Swapping side chains on a minibinder for a Providencia Sel1 repeat protein

The binder covered a largely helical surface of its target, a Sel1 repeat protein from Providencia. At one end lay a cluster of acidic side chains, and toward the other a stretch of methionine, tyrosine, histidine and small residues. The binder, 69 residues long, met this surface mainly with its first two helices.

Target sequence: MTSLFKKLQRFLGVTSPDLLPLNELMLNAKSGDAQAQYQIATLYDVGEGVEEDEAKAIEWYLKAATQGHSQAQYMMGMMCETSEHLSIESHRALEWFLKSAAQGNSDALGHLEAIGYSNKK

Starting binder: SVEKYIKSLIKSGTISLFVERLVRKFKNRKKRLMRAIESPESSPEEIEEALRKLQKTVEIFQLIRELKQ

Predicted complex (target, then binder):
């Protein structure tokens, strides 16, 4: 499997194996792979290889985030702050940033510091 | 709010991810608009929506520039 895949990547000029074809990435995401779910979400988020769809991006980010993917948790926090699709959920942004920060995510830690979040409680 | 979130990123020095994401959105939204204009099957509504999304990206770039001053 991997050797044939590497041959095709070199022949077609595609990048390393960590940039899987969209079909294979989607199969892994549907099977529950949190990293694949996060990657699919980013493609919908920015419209690369698929039509940009913020609602689908949020769905896939949420799946990865509920499995504990720290960068997906950070993205859920950002979406709660910025997305019209989550305007009702904006109060939950802090919950996502805290989950991400608890895993050492530097973006989430930076955000919490910038808004003056105290870890008292 | 987008403005409040961007202010926090500037304050924390962690805006590079947001800017990188915004650049990718801009590039892909521009490509989408050009395809919509060139396609005979595109409706005026599809072209307007593609343009609105691209303009929104430009507005956010302008907001970042203003807030960093």
């Amino acid at each position: 499997m991997t050797s044939l895949f590497k041959k095709l990547q070199r022949f077609l000029g595609v990048t390393s194996p960590d940039l899987l074809p969209l079909n294979e990435l989607m199969l892994n995401a549907k099977s529950g792979d949190a990293q694949a779910q996060y990657q699919i979400a980013t493609l919908y988020d920015v419209g690369e290889g698929v039509e940009e769809d913020e609602a689908k991006a949020i769905e896939w980010y949420l799946k990865a985030a509920t499995q504990g993917h720290s960068q997906a948790q950070y993205m859920m926090g950002m979406m709660c702050e910025t997305s019209e699709h989550l305007s009702i959920e904006s109060h939950r942004a802090l919950e996502w940033f805290l989950k991400s920060a608890a895993q050492g995510n530097s973006d989430a830690l930076g955000h919490l510091e910038a808004i003056g979040y105290s870890n008292k409680k | 709010s987008v403005e409040k979130y961007i202010k926090s990123l500037i304050k924390s020095g962690t805006i590079s991810l947001f800017v990188e994401r915004l650049v990718r959105k801009f590039k892909n939204r521009k490509k989408r608009l050009m395809r919509a204009i060139e396609s005979p099957e595109s409706s005026p509504e599809e072209i307007e929506e593609a343009l609105r999304k691209l303009q929104k990206t430009v507005e956010i770039f302008q907001l970042i520039r203003e807030l960093k001053q």

All structures and outcomes here were computed, with each effect judged by comparing predicted interfaces, and nothing was measured. Each variant was compared with its parent, the best design up to that point. Swapped residues always belong to the binder, and their contact partners to the target.

1. Serine in place of Lys56, on helix 3, left computed binding about level. The lysine had formed a salt bridge with the target's Glu84, whereas serine made no steady contact. That bridge apparently contributed little, and the parent was kept.

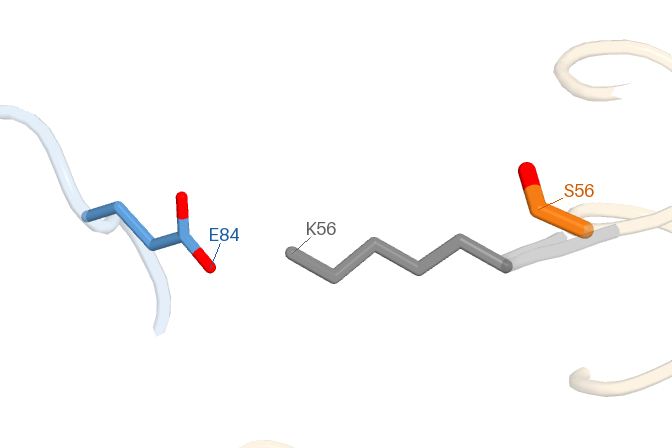
Serine in place of Lys56 near the target's Glu84, with the old side chain gray, the new one orange and target residues blue. Throughout, dashed lines are the polar contacts of just the one model drawn; the text follows the consensus of the predictions, so the two can differ.

2. Glycine in place of Lys25, on helix 2, was predicted to diminish binding sharply. Lysine had bridged to Asp45 and Glu52, hydrogen-bonded to the Asp45 backbone and rested against Asp45 and Val46. The variant could not be placed reliably, probably because glycine offers no side chain to this acidic patch and also weakens helices.

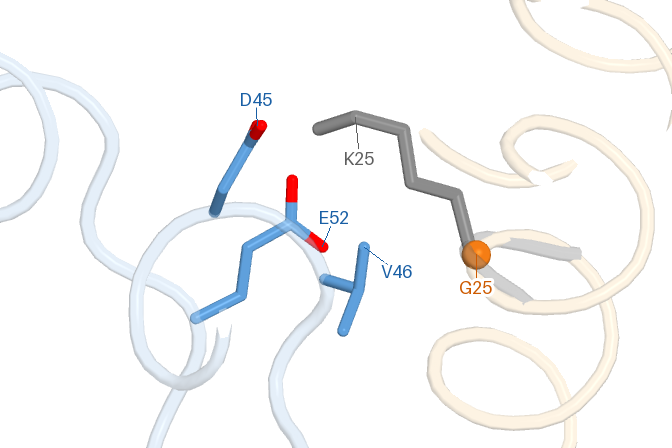
Glycine in place of Lys25, overlaid on the parent's pose, with target Asp45, Val46 and Glu52.

3. Glutamates in place of Arg24 and Lys56 were expected to hurt badly. The original residues had paired with Glu48 and Glu84 respectively, and Arg24 had also leaned on Val46. No trustworthy pose emerged. Repulsion between acids is a plausible cause, though the two swaps could not be separated.

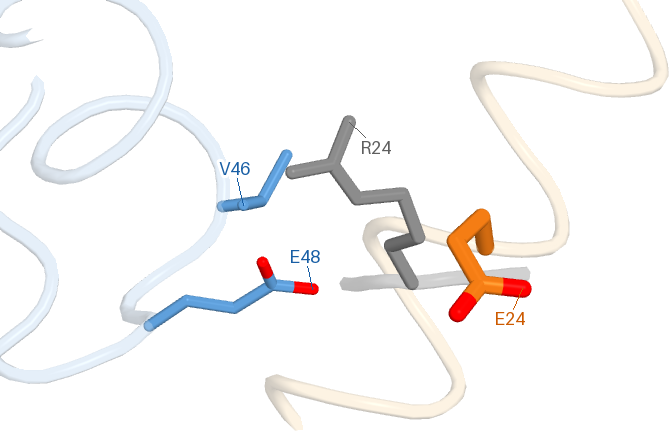
Glutamate in place of Arg24, overlaid on the parent's pose, with target Val46 and Glu48.

4. With arginine in place of Lys25, computed binding hardly moved. Arginine preserved the salt bridge and backbone hydrogen bond to Asp45 and the contact with Val46, while trading Glu52 for Glu54. Either long, positive side chain seemed to serve, and lysine stayed.

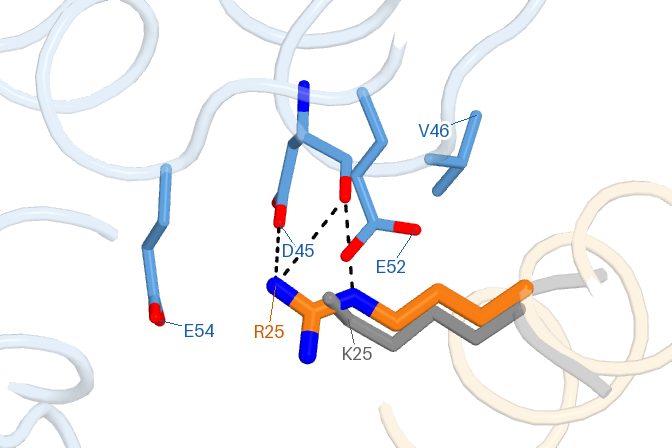
Arginine in place of Lys25, with target Asp45, Val46, Glu52 and Glu54.

5. Tryptophan in place of Phe18 and leucine in place of Lys25 sent computed binding far down. On helix 2, tryptophan kept phenylalanine's contact with Met78, reached Met75 and hydrogen-bonded to Tyr74. Leucine touched Val46 and Glu52 but could form no salt bridges. The binder's Leu9 and Thr14 gained contacts, while its Ser1, Val2 and Tyr5 lost links to Glu81, Thr82 and Tyr74. Both the missing charge and the larger ring may have mattered.

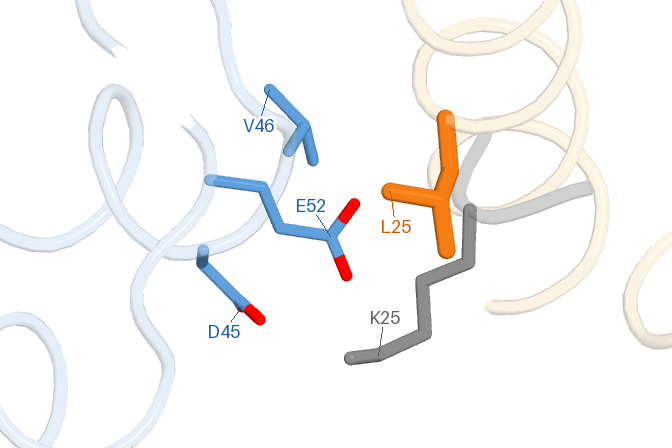
Leucine in place of Lys25, with target Asp45, Val46 and Glu52.

6. Lysine in place of Tyr5, on helix 1, was predicted to diminish binding greatly. Tyrosine had nestled among Met78, Glu81, Thr82 and His111 and hydrogen-bonded to Tyr74; lysine reached only Glu81 and Thr82. Despite small gains elsewhere, the binder's Ser1, Val2 and Ser8 also lost contacts. A flexible, charged chain evidently made a poor substitute for a ring here.

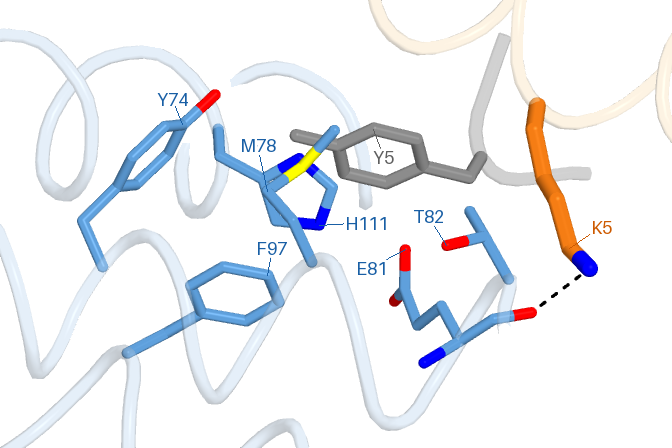
Lysine in place of Tyr5, with target Tyr74, Met78, Glu81, Thr82 and His111.

7. Tryptophan in place of Ser8, together with lysine in place of Arg21, was expected to hurt. On helix 1, tryptophan exchanged serine's hydrogen bond to His111 for packing against His111 and Ile115. On helix 2, lysine kept the Asp45 salt bridge but left Met78 and touched the target's Phe11. The binder's Ser12 shifted from Gly110 to Ala114. Neither swap could be blamed alone.

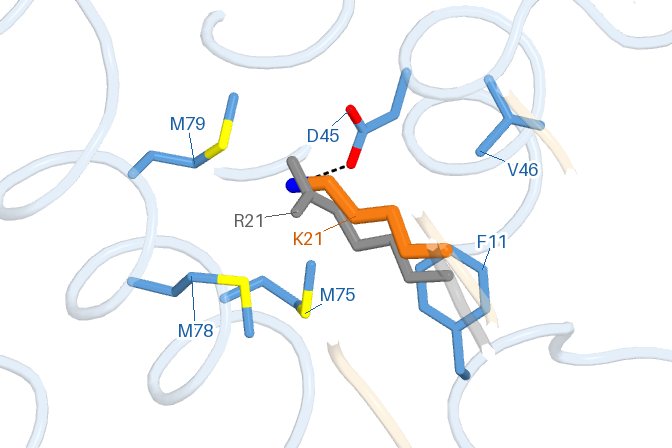
Lysine in place of Arg21, with target Phe11, Asp45 and Met78.

8. Computed binding went down steeply with leucine in place of Phe18 and lysine in place of Arg29. Phe18 had lain against Met78, and Arg29, farther along helix 2, had paired with Glu52. Although the swaps preserved hydrophobicity and charge respectively, the variant had no dependable pose. Shape or reach may have mattered at either site.

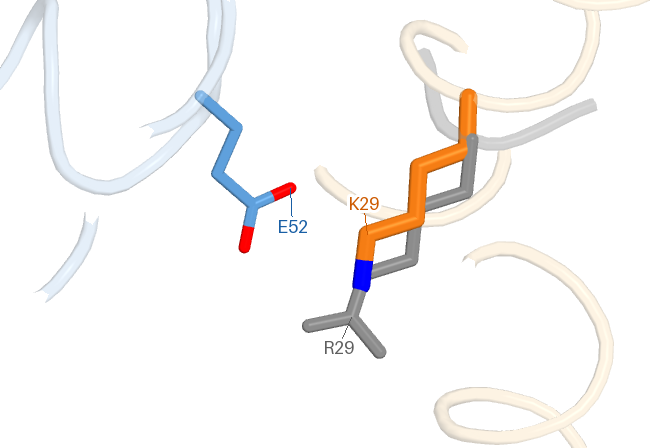
Lysine in place of Arg29, overlaid on the parent's pose, with target Glu52.

9. Histidine in place of Phe18 was predicted to diminish binding. It still touched Met78 and added a hydrogen bond to Tyr74, but, as in the variant carrying Trp18, the binder's Ser1, Val2 and Tyr5 lost contacts. Scattered gains elsewhere did not compensate. A ring that hydrogen-bonds to Tyr74 from here may unsettle the start of helix 1.

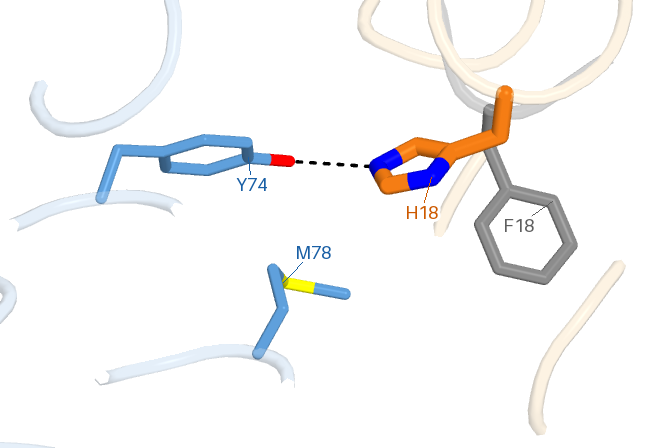
Histidine in place of Phe18, with target Tyr74 and Met78.

10. Phenylalanine in place of Lys11, on helix 1, was expected neither to help nor to hurt. The ring still lay against Ala114 but gave up lysine's hydrogen bond to that residue's backbone. The bond seemed dispensable, and the parent stood.

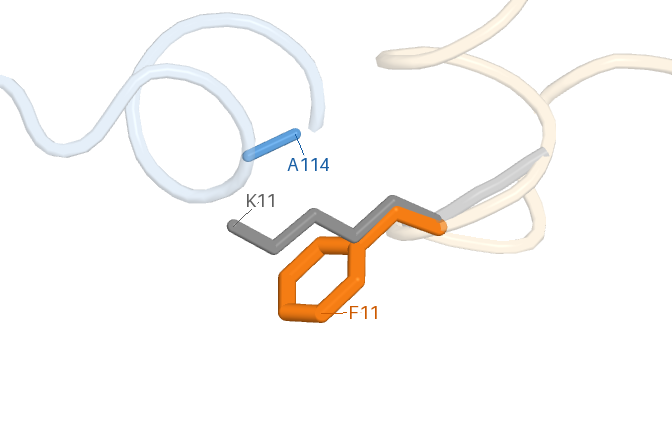
Phenylalanine in place of Lys11, with target Ala114.

11. Arginine in place of Lys4 and isoleucine in place of Ser8 were predicted to boost binding. Lys4 had lacked a steady partner, whereas arginine formed a salt bridge with Glu81. Isoleucine replaced the hydrogen bond to His111 with packing on His111 and Ile115, and the binder's Lys56 lost its bridge to Glu84. Either helix 1 swap, or both, could have supplied the gain. This variant became the parent.

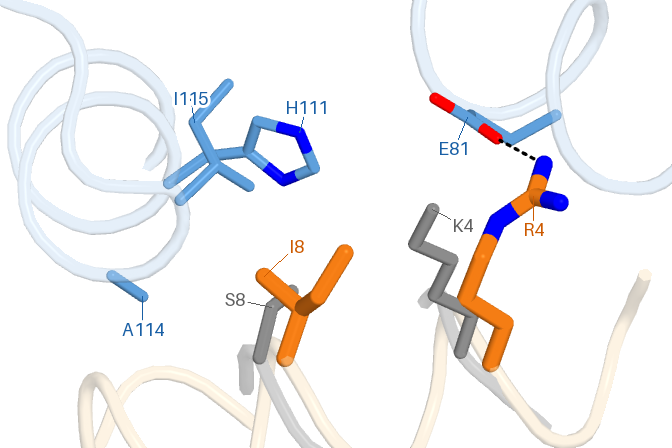
Arginine in place of Lys4 and isoleucine in place of Ser8, with target Glu81, His111 and Ile115.

12. Tyrosine in place of Arg21 drove computed binding far down. Arginine had spanned Asp45 and Met78, forming a salt bridge with the former, and the variant's placement was uncertain. A rigid, neutral ring presumably could not reproduce that combination of reach and charge.

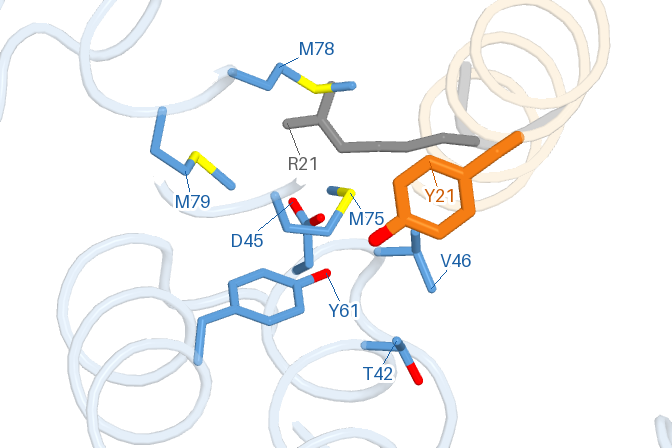
Tyrosine in place of Arg21, overlaid on the parent's pose, with target Asp45 and Met78.

13. Arginine in place of Lys56 made no real difference to predicted binding. In this parent the lysine only grazed Glu84, and arginine found no lasting partner. Helix 3 again looked peripheral, and lysine remained.

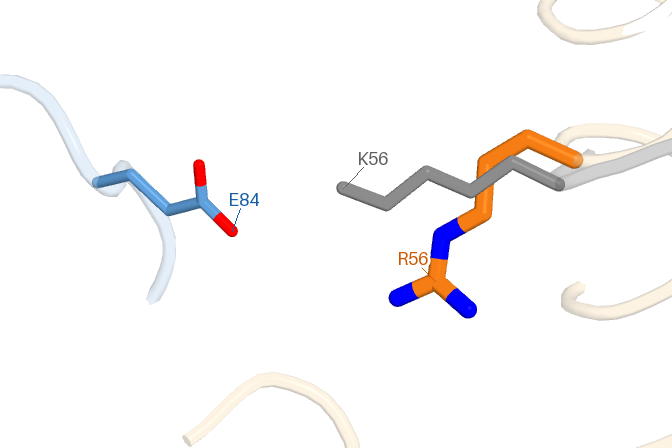
Arginine in place of Lys56, with target Glu84.

14. Tryptophan in place of Tyr5 was expected to hurt. It kept the packing against Met78, Glu81, Thr82 and His111, but the Tyr74 hydrogen bond disappeared, as did the backbone bond from the binder's Ser1 to Glu81. The bulkier ring may have nudged the binder's N-terminus away.

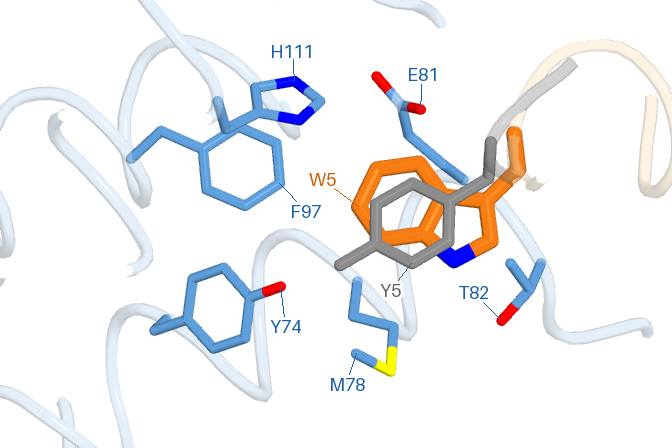
Tryptophan in place of Tyr5, with target Tyr74, Met78, Glu81, Thr82 and His111.

15. Computed binding held steady with tyrosine in place of Arg24. The Glu48 salt bridge was lost, while the Val46 contact survived. Tyrosine also met the target's N-terminal segment, packing on its Leu8, Phe11 and Leu12 and hydrogen-bonding to the backbone of its Leu8 and Gln9. These contacts may have offset the bridge, but the swap was not kept.

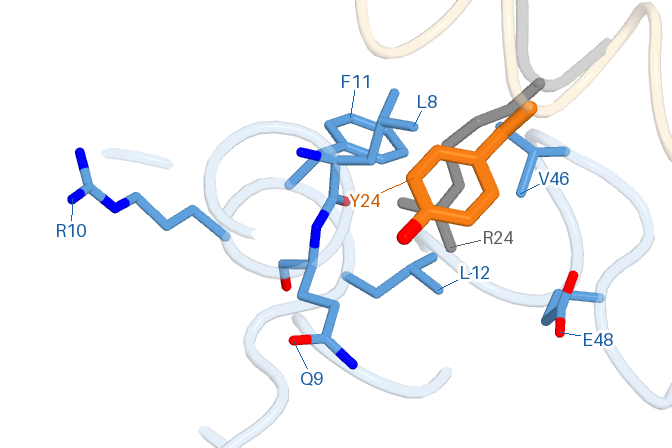
Tyrosine in place of Arg24, with target Leu8, Gln9, Phe11, Leu12, Val46 and Glu48.

16. Asparagine in place of Ser1, with aspartate in place of Arg21, was predicted to diminish binding severely. No reliable complex was obtained. Ser1 had bonded to Glu81 through its backbone, which asparagine could also offer. Suspicion therefore fell on setting an acid opposite Asp45, although this variant did not isolate that swap.

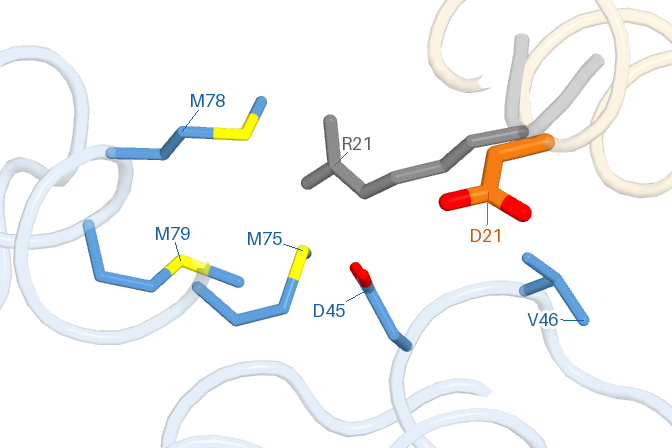
Aspartate in place of Arg21, overlaid on the parent's pose, with target Asp45 and Met78.

17. Asparagines in place of Leu9 and Ser12, both on helix 1, left computed binding essentially unchanged. Leu9 had only brushed Tyr74, and Ser12 had rested on Gly110. Asn9 hydrogen-bonded to His111, while Asn12 bonded to the Gly110 backbone and touched Ala114. The binder's Lys11 lost its hold on Ala114, so gains and losses perhaps cancelled. The parent was retained.

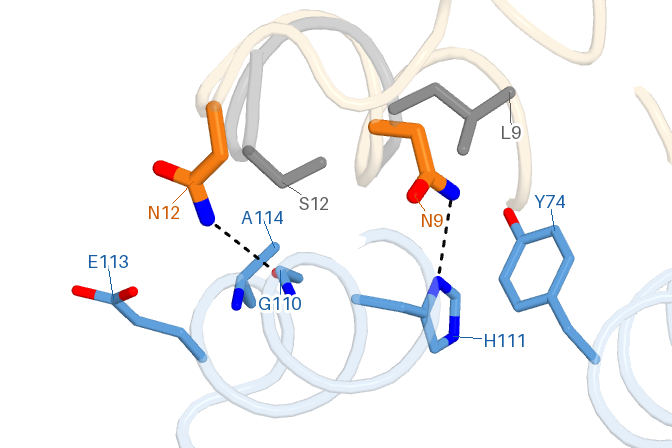
Asparagines in place of Leu9 and Ser12, with target Tyr74, Gly110, His111 and Ala114.

18. Phenylalanine in place of Arg24 was expected to have little effect. The ring kept the Val46 contact and lay against the target's Leu4, Lys7 and Leu8, while the binder's Lys27 took over the Glu48 salt bridge. As with tyrosine, an aromatic seemed tolerable here without being an advantage, so arginine stayed.

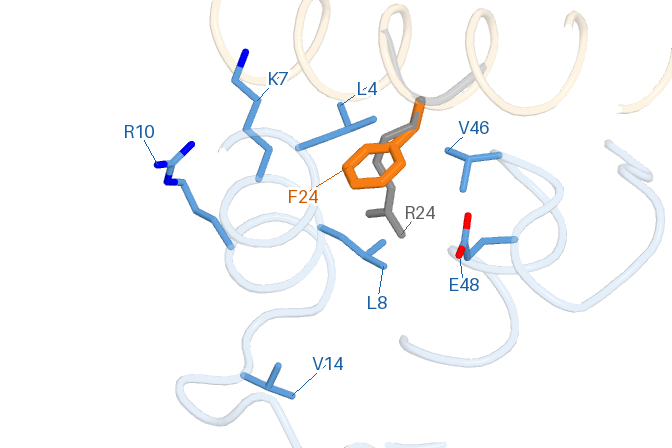
Phenylalanine in place of Arg24, with target Leu4, Lys7, Leu8, Val46 and Glu48.

19. With phenylalanine in place of Tyr5, computed binding went up. The ring retained its contacts with Met78, Glu81, Thr82 and His111, shedding only the hydrogen bond to Tyr74, and the binder's Ser1 stayed bonded to Glu81. The contacts alone did not explain the gain; perhaps the hydroxyl cost more to bury than its bond repaid. The swap was kept.

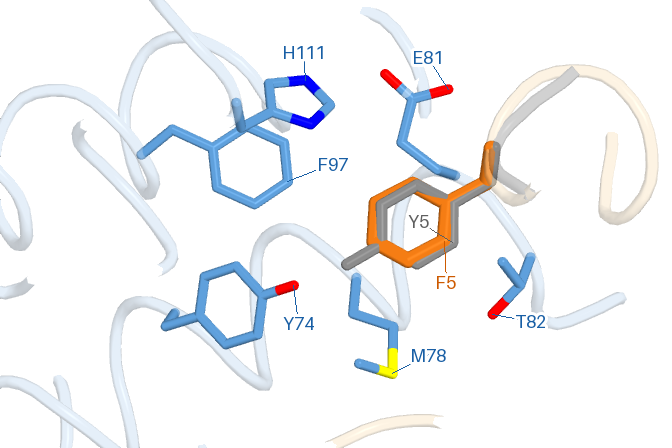
Phenylalanine in place of Tyr5, with target Tyr74, Met78, Glu81, Thr82 and His111.

That last variant was the best overall, carrying Arg4, Phe5 and Ile8, all on helix 1. Its interface was modelled with confidence, and it was predicted to bind far better than the starting design.

Final binder: SVERFIKILIKSGTISLFVERLVRKFKNRKKRLMRAIESPESSPEEIEEALRKLQKTVEIFQLIRELKQ

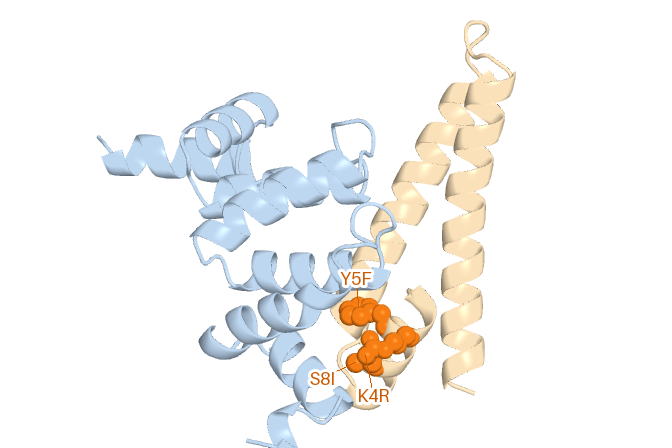
The final complex, with the target pale blue, the binder pale orange and side chains that differ from the start as orange spheres.

The predictions favored a binder with two complementary patches. Around the target's Met78 and His111, they preferred phenylalanine at binder positions 5 and 18. Lysine or tryptophan at 5 and histidine at 18 were unfavorable. Arg4 facing Glu81 and Ile8 against His111 and Ile115 were favored as a pair.

Over the target's acidic cluster, the predictions favored long, positive side chains on helix 2: arginine at 21 and lysine or arginine at 25, both engaging Asp45. Arg29, facing Glu52, seemed prudent to keep, though it was never changed alone. Positions 11 and 56 looked forgiving, 9 and 12 accepted asparagines together, and 24 accepted aromatics. The modelling argued against removing the charge at 21 or 25, introducing acids opposite the target's own, and adding hydrogen bonds at the expense of well-fitting nonpolar rings.